Side-chain changes in a minibinder against a putative phage tail assembly chaperone

A methionine set in a loop is the most distinctive residue of the site examined here, most of which is helical. The site belongs to a putative phage tail assembly chaperone from Victivallis, and the sequence used may be a single domain of that protein. All structures and binding effects described here are computed, and none has been measured.

The target sequence is: MDNHKEITLIAGDKELKFNVGISEYNRYLDEMTMTDKVVPAENFLRRTLADKAQKPLLDELCNAGLTLELAGSVIQEFRPQVTITVKK

The starting minibinder, of 90 residues, is: SDDEIFEREVRENLEAFAAEARRLFESNGLPFGEEPRAWVEEMVSDVEAAAERARRLLPDLEERRQVISNLLSTFIPLVEAEIRKELRAQ

Modelled complex:
Amino acid sequence: MDNHKEITLIAGDKELKFNVGISEYNRYLDEMTMTDKVVPAENFLRRTLADKAQKPLLDELCNAGLTLELAGSVIQEFRPQVTITVKK
Amino acid sequence: SDDEIFEREVRENLEAFAAEARRLFESNGLPFGEEPRAWVEEMVSDVEAAAERARRLLPDLEERRQVISNLLSTFIPLVEAEIRKELRAQ
Repeated sequence: MDNHKEITLIAGDKELKFNVGISEYNRYLDEMTMTDKVVPAENFLRRTLADKAQKPLLDELCNAGLTLELAGSVIQEFRPQVTITVKK
Repeated sequence: SDDEIFEREVRENLEAFAAEARRLFESNGLPFGEEPRAWVEEMVSDVEAAAERARRLLPDLEERRQVISNLLSTFIPLVEAEIRKELRAQ
């Protein structure tokens, strides 16, 4: 069974929504290779983007170099992980 | 300055990430050899590039921190997934 979770990110003053299920998450992990990380992340974001009218905004953020960060933020909300914490 | 604080924090976080990736491999009985080291160095390079963009584009230190935190939060699950693939191949 592939239940989807809606995840909302705030990028500056703009909002992006993603619908993520375990199949999308597993496909993302399977596509990652030692030499190819950005394309699988971009594909993951495009496949899970809830409102396709927001594709130009997603493309703009990805072109600004935020592809991996966006994917990581979506994945963090879908499946919280123990992560390296910035010391303050 | 905020730039100096951010640069130091990024360096510290990358060192911690590389150390954690090594620990994850070794704690699973896997060598942290040439290929996984090269892969981790590529991830480090990706974060360094993202940090430089964040420094130039985001005036607020906390926004810069969030970008780096989110990026690194992506990478630990990928290390874990690679370890699982290696263990299945044994």

The loop methionine is target M34. Every change is made in the binder, and each mutant is built from and compared with the current lead, which at first is the starting design.

The first mutant carries A16→Q in helix 1. The starting design cannot be placed reliably on the target, so none of its residues has assignable contacts. All told, the A16→Q variant is predicted to bind the target about as well as the start. The glutamine only grazes target T85, probably too lightly to matter.

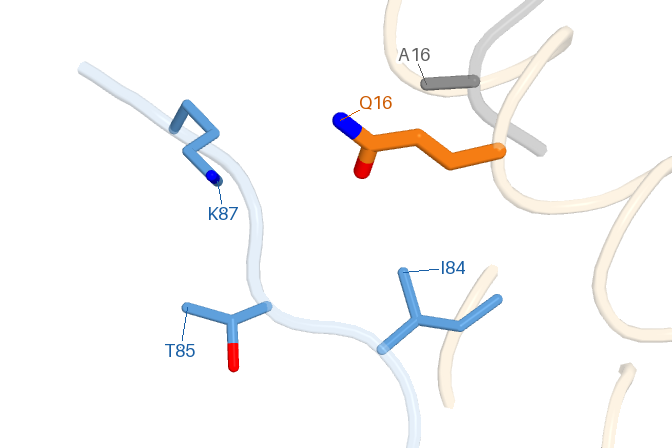
A16→Q is shown with target I84, T85 and K87, with the old side chain in gray, the new one in orange and target residues in blue. The close-ups each come from a single predicted structure, whose polar contacts are dashed; the text goes by what most predictions agree on, which may be fewer bonds.

N70→F replaces a polar amide in helix 3, whose partners are unknown, with an aromatic ring. Per the model, this change probably lowers affinity for the target. The binder still lacks a dependable placement, so contacts cannot explain the decline.

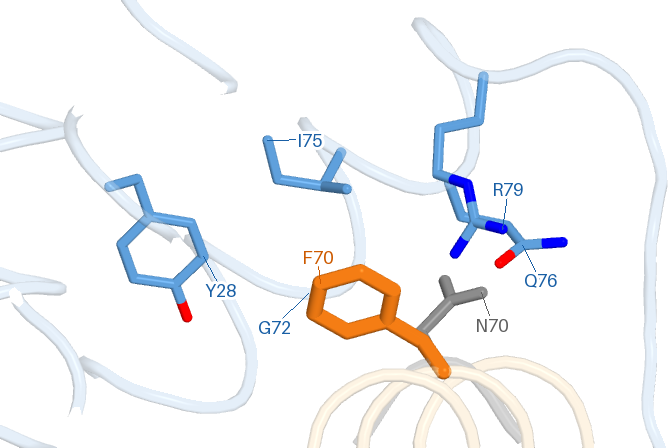
N70→F is shown with target Y28, G72, I75, Q76 and R79, the old binder laid onto the new pose.

W39→S and D46→F in helix 2 come with S73→Q in helix 3, again at positions without defined contacts. When these are introduced into the current lead, predicted binding declines. No reliable complex emerges, and the three effects cannot be separated.

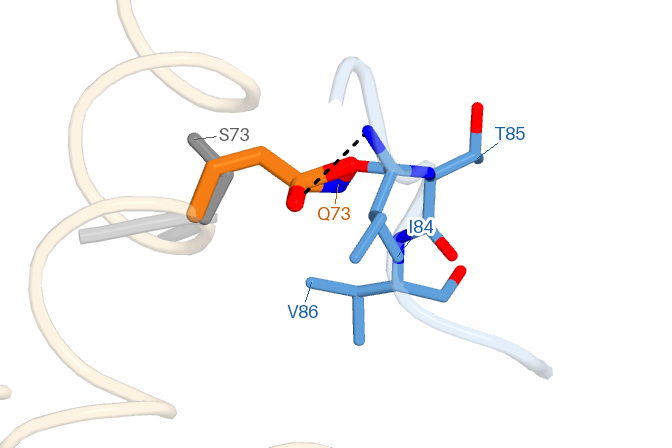
S73→Q is shown with target I84, T85 and V86, the old binder laid onto the new pose.

W39→F alone exchanges the helix 2 tryptophan for a smaller aromatic residue. Should this change be made, recognition of the target is expected to continue essentially unaltered. Where the phenylalanine would meet the target remains uncertain.

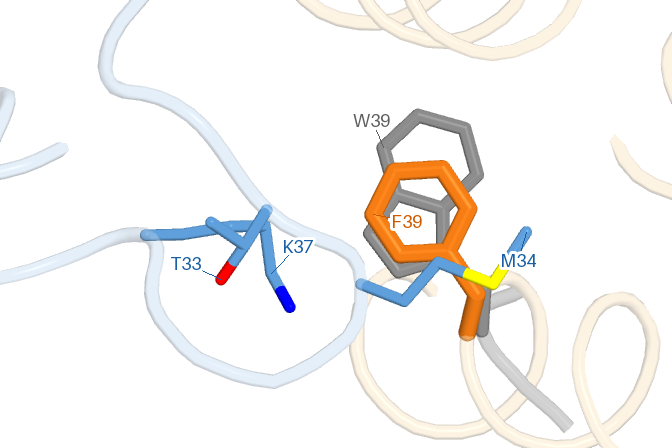
W39→F is shown with target T33, M34 and K37.

L78→F enlarges a hydrophobic residue in helix 3 that has no established partner. All told, the L78→F variant is predicted to bind much as before. Its orientation is also unresolved, and the starting design remains the current lead.

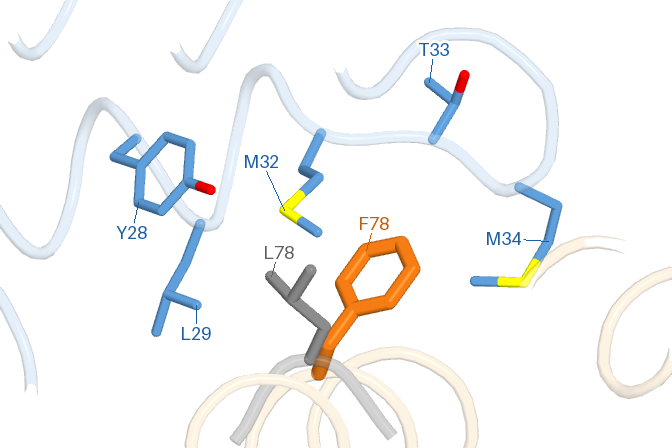
L78→F is shown with target Y28, L29, M32, T33 and M34.

E9→K in helix 1 and R53→D in helix 2 reverse charges, while E80→D shortens an acid in helix 3; none of the original residues has a known contact. Per the model, the combination probably lowers affinity. Without a trustworthy complex, the loss cannot be traced to any particular charge.

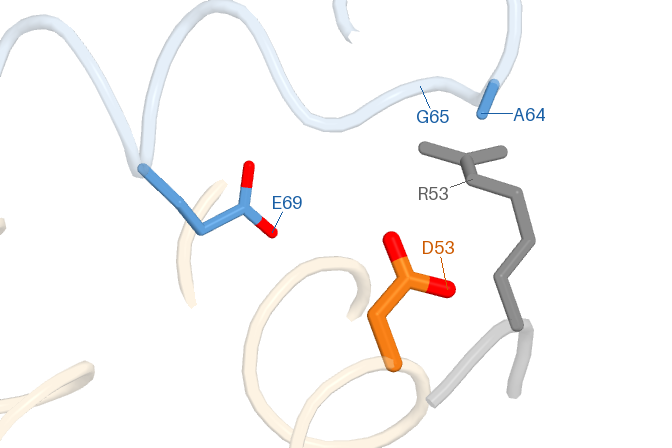
R53→D is shown with target A64, G65 and E69.

S73→G, T74→L and E82→I remove polar groups from helix 3, whose position on the target is so far undefined. When they are introduced into the current lead, predicted binding improves greatly, and this mutant becomes the current lead. The binder now has a defined placement: L74 rests against target Y28 and G72, I82 lies against target T33 and M34, and G73 makes no persistent contact. Positions 74 and 82 are about two helical turns apart, and hydrophobic side chains there plausibly anchor the helix at less cost in shed water than a hydroxyl and a carboxylate would. No single change can be credited, however.

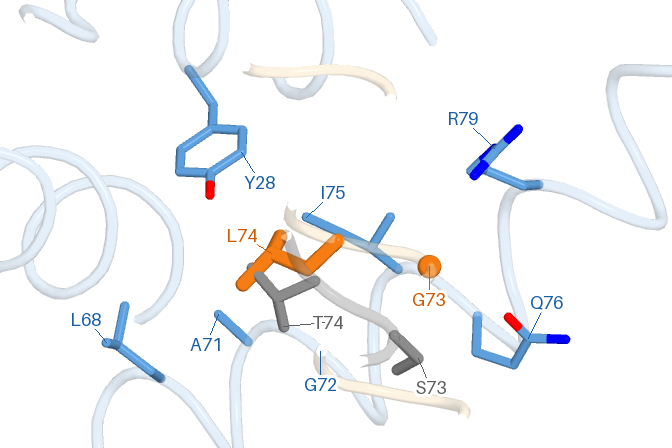
T74→L and S73→G are shown with target residues including Y28, A71, G72 and I75.

N70→V, L74→H and A81→F all fall in helix 3. In the current lead, N70 hydrogen-bonds to target S73 and touches target G72 and Q76, L74 meets target Y28 and G72, and A81 meets target L29. Should these changes be made, recognition is expected to deteriorate. V70 retains only target G72, H74 keeps the leucine's partners and adds a hydrogen bond to target Y28, and F81 touches target L29 and D30. Elsewhere, binder R53 gains a hydrogen bond to the backbone of target G65, while binder K85 loses its bond to the backbone of target L29 and its contact with target D30. The new bonds may not repay the lost ones, or the cost of putting a polar ring in a hydrophobic place.

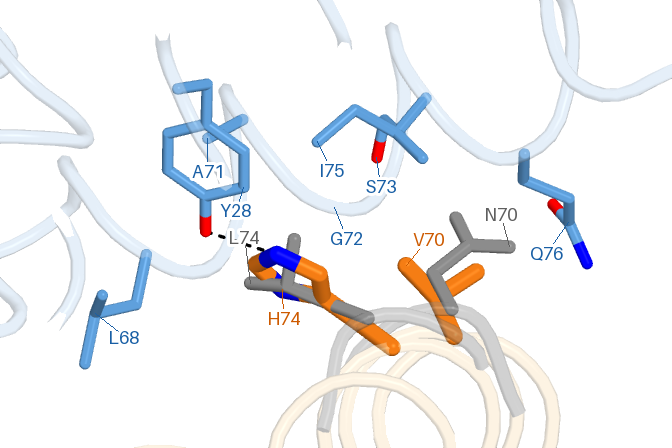
L74→H and N70→V are shown with target residues including Y28, G72, S73 and Q76.

W39→F is now made in a background where the tryptophan lies against target M34. All told, this variant is predicted to bind the target more strongly, and the change is carried forward. F39 touches target M32 as well as M34, which suggests that the smaller ring fits better among the flexible methionine side chains. The same change was neutral in the starting design, probably because such a fit matters only once the binder is seated.

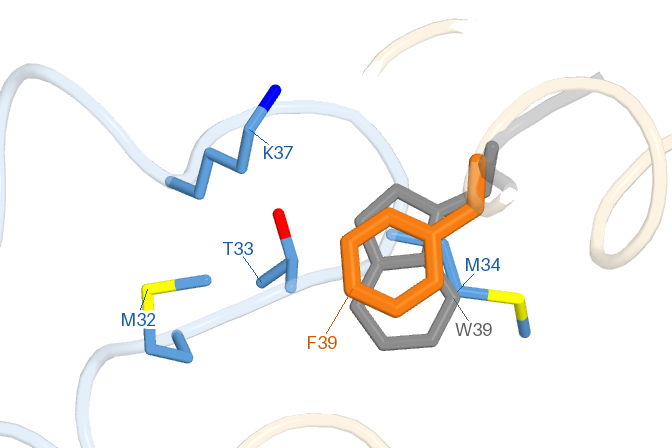
W39→F is shown with target M32, T33, M34 and K37.

P77→I replaces a helix 3 proline that only brushes target Y25 and L29. Per the model, it probably boosts affinity by a large margin, and the mutant becomes the current lead. I77 packs against target L29, binder L74 extends its contacts to target A71 and I75, and binder L78 reaches target K37. Binder R53, N70 and L71 lose their packing with target L66, G72 and E69, respectively. Proline lacks the backbone hydrogen that a regular helix uses for bonding, so replacing it may both add hydrophobic surface and let neighboring leucines settle more fully.

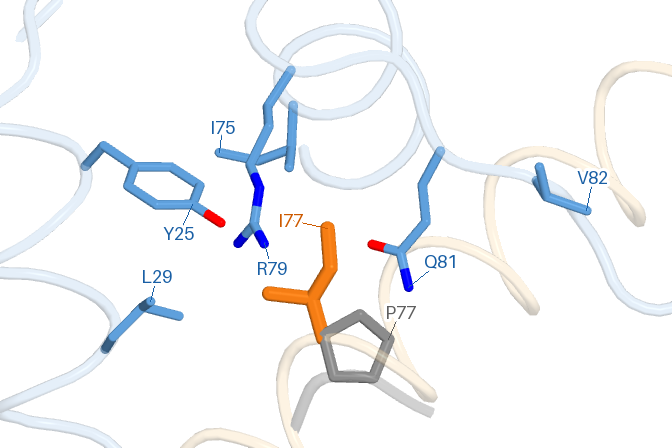
P77→I is shown with target residues including Y25, L29, I75 and R79.

A16→K, A50→L and L74→Y alter each of the helices. A16 has no persistent contact, A50 touches target E69, and L74 sits among target Y28, A71, G72 and I75. When these changes enter the current lead, predicted binding declines sharply. K16 stays free of the target and L50 still touches target E69. Y74 keeps the leucine's partners, adds target L68 and Q76, and hydrogen-bonds to target Y28. The backbone of binder N70 gains a bond to target Q76, but N70 no longer packs against target S73, binder R53 loses its bond to target G65, and binder V67 leaves target E69. Extra bulk at 50 or 74 may push the helices out of register, even as the tyrosine itself touches more of the target.

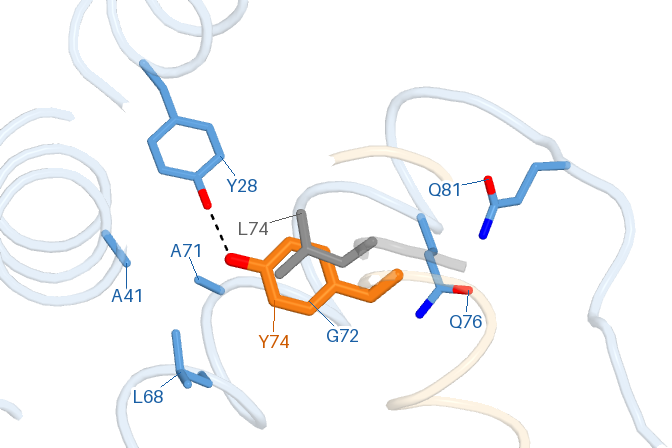
L74→Y is shown with target residues including Y28, L68, A71, G72 and Q76.

N70→Y, I77→V and L78→I are combined in helix 3. N70 hydrogen-bonds to target S73 and touches target Q76, I77 meets target L29, and L78 lies against target Y28, M32 and K37. Should these changes be made, modelled recognition deteriorates. Y70 bonds to target E77 in place of S73, V77 touches target L29 and Q81, and I78 keeps only target M32. Binder D46 gains packing with target K37, while binder F39 loses target M32. Isoleucine branches closer to the backbone than leucine and may fill this space less well, although the other changes could also contribute.

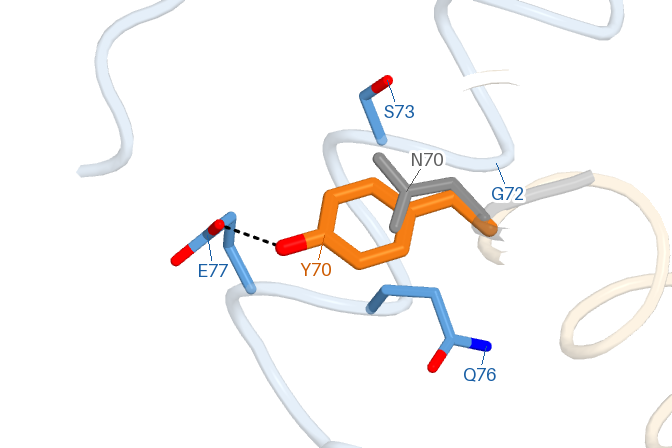
N70→Y is shown with target G72, S73, Q76 and E77.

E12→S removes a helix 1 charge that has no lasting contact with the target. All told, the E12→S variant is predicted to bind about equally well. The serine is likewise unengaged, as expected for a position outside the interface.

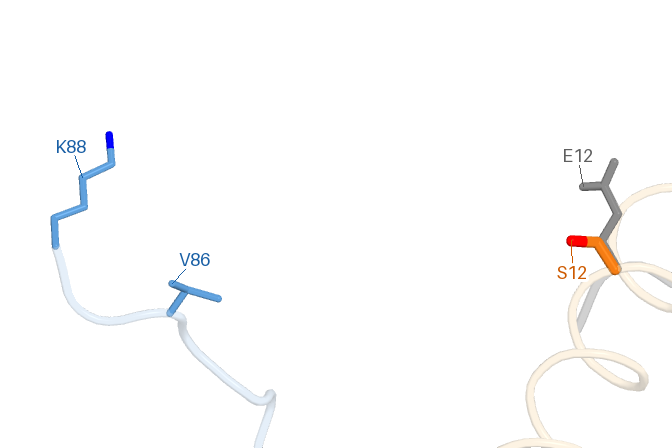
E12→S is shown with target V86 and K88.

F39→T and R53→K in helix 2 accompany R84→K in helix 3. F39 rests on target M32 and M34, R53 forms a salt bridge with target E69 and a hydrogen bond to the backbone of target G65, and R84 skims target L29. Per the model, the set probably lowers affinity substantially. K53 preserves both polar interactions and touches target L66, whereas K84 has no stable partner. T39 touches target M34 and bonds to its backbone but loses target M32. Binder P36 also leaves target M34 and binder L78 leaves target Y28 and K37, though binder N70 regains target G72. Loss of the aromatic ring is the likeliest cause of this loosening, but it is not tested in isolation.

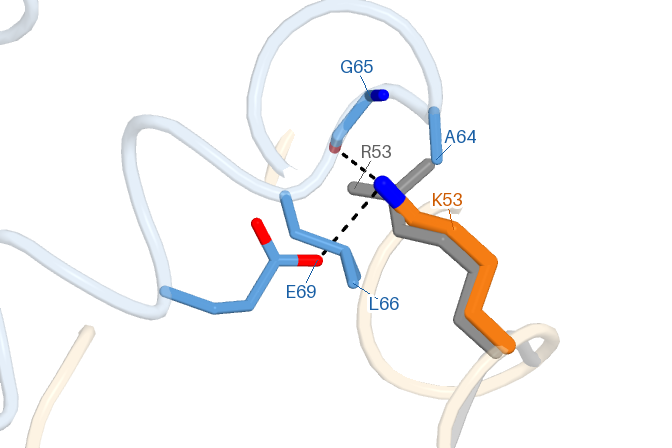
R53→K is shown with target A64, G65, L66 and E69.

F75→Y adds a hydroxyl to a helix 3 ring that lies against target K37 and L68. When it is introduced into the current lead, computed binding declines. The tyrosine keeps those neighbors but makes no hydrogen bond to the target. Binder R53 trades its bond to target G65 for packing with target L66, binder L71 replaces V67 against target E69, and binder D46 loses target L68. The hydroxyl may disturb the surrounding fit while earning nothing in return.

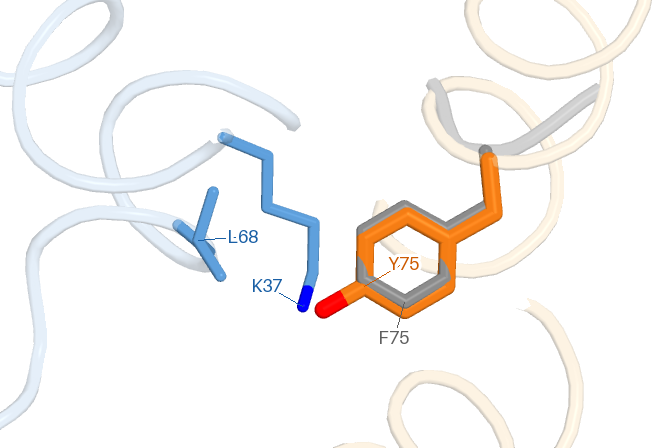
F75→Y is shown with target K37 and L68.

E35→N and P36→L change helix 2 residues that both touch target M34, and A81→G removes a helix 3 methyl group resting on target L29. Should these changes be made, recognition is predicted to deteriorate. L36 still packs against target M34, but N35 scarcely reaches it and binder E86 loses it, while G81 has no persistent contact. Thinner packing and the poor helix propensity of glycine are both plausible causes.

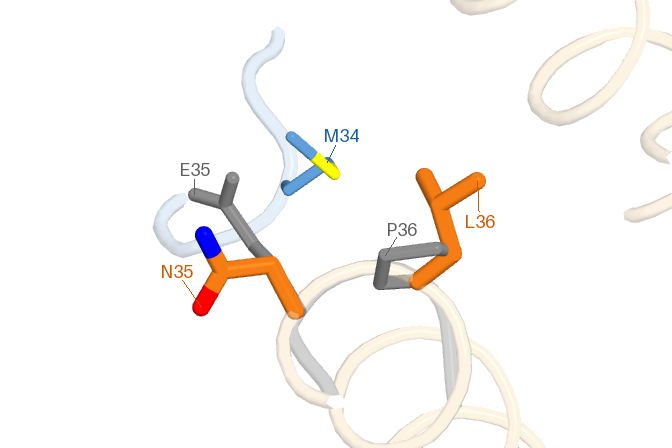
P36→L and E35→N are shown with target M34.

E12→L and F17→W alter helix 1 residues that do not engage the target, while E35→R reverses the charge beside target M34. All told, this variant is predicted to bind much like the current lead. L12 and W17 remain unengaged, and R35 maintains contact with target M34, although binder P36 loses it. The aliphatic stem of residue 35 may therefore matter more than its charge.

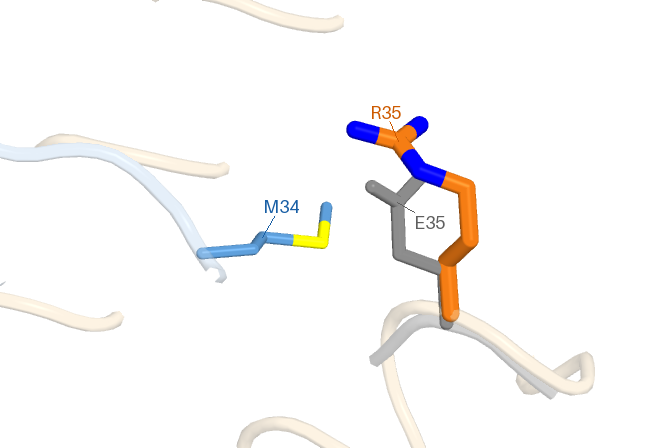
E35→R is shown with target M34.

N13→Q lengthens a helix 1 amide that has no stable target contact. Per the model, it probably does not alter affinity. Q13 also finds no partner, and the loss of contact between binder V67 and target E69 appears to be tolerated.

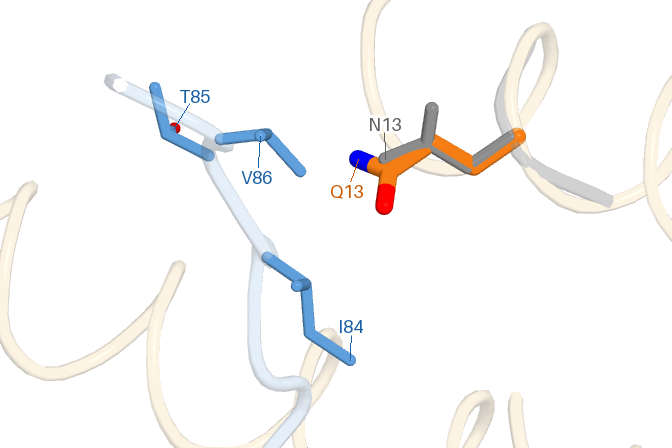
N13→Q is shown with target I84, T85 and V86.

The best design overall is the lead established by P77→I, which also carries W39→F, S73→G, T74→L and E82→I. It is predicted to bind far better than the start, with a confidently modelled interface.

Its sequence is: SDDEIFEREVRENLEAFAAEARRLFESNGLPFGEEPRAFVEEMVSDVEAAAERARRLLPDLEERRQVISNLLGLFIILVEAIIRKELRAQ

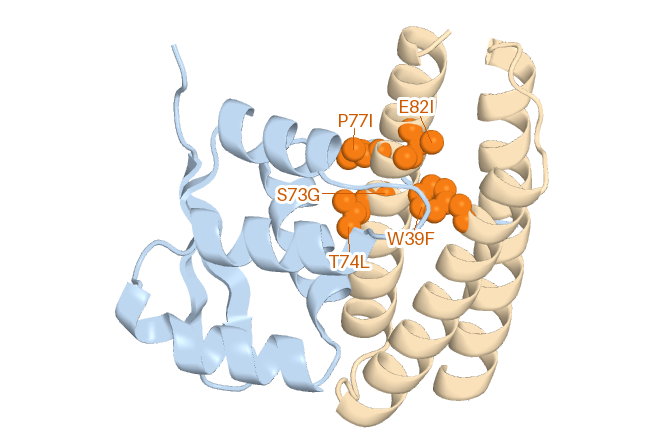
The whole final complex is shown with the target in pale blue, the binder in pale orange and the side chains that differ from the start as orange spheres.

The predictions favor a hydrophobic face along binder helix 3. It presents leucine at 74 to target Y28, A71, G72 and I75, phenylalanine at 75 to target K37 and L68, isoleucine at 77 and alanine at 81 to target L29, and leucine at 78 to target Y28, M32 and K37. Isoleucine at 82 and phenylalanine at 39, from helix 2, cover the target loop bearing M32 and M34. Of the retained changes, only those at 39 and 77 are supported by single mutants. Polar residues complete the modelled interface: binder E42 and D46 pair with target K37, binder R53 with target E69 and G65, binder N70 with target S73, and binder K85 with the backbone of target L29, D30 and M32.

The predictions disfavor proline at binder position 77, tyrosine at 75 and, once the binder is seated, tryptophan at 39. Less certainly, because most such changes came in groups, they argue against small polar residues at 39, histidine or tyrosine at 74, hydrophobic or aromatic replacements at 70, isoleucine at 78, and glycine or phenylalanine at 81. The changes sampled in helix 1 offer no predicted gain, and a new hydrogen bond does not appear to compensate for a disturbed fit around it.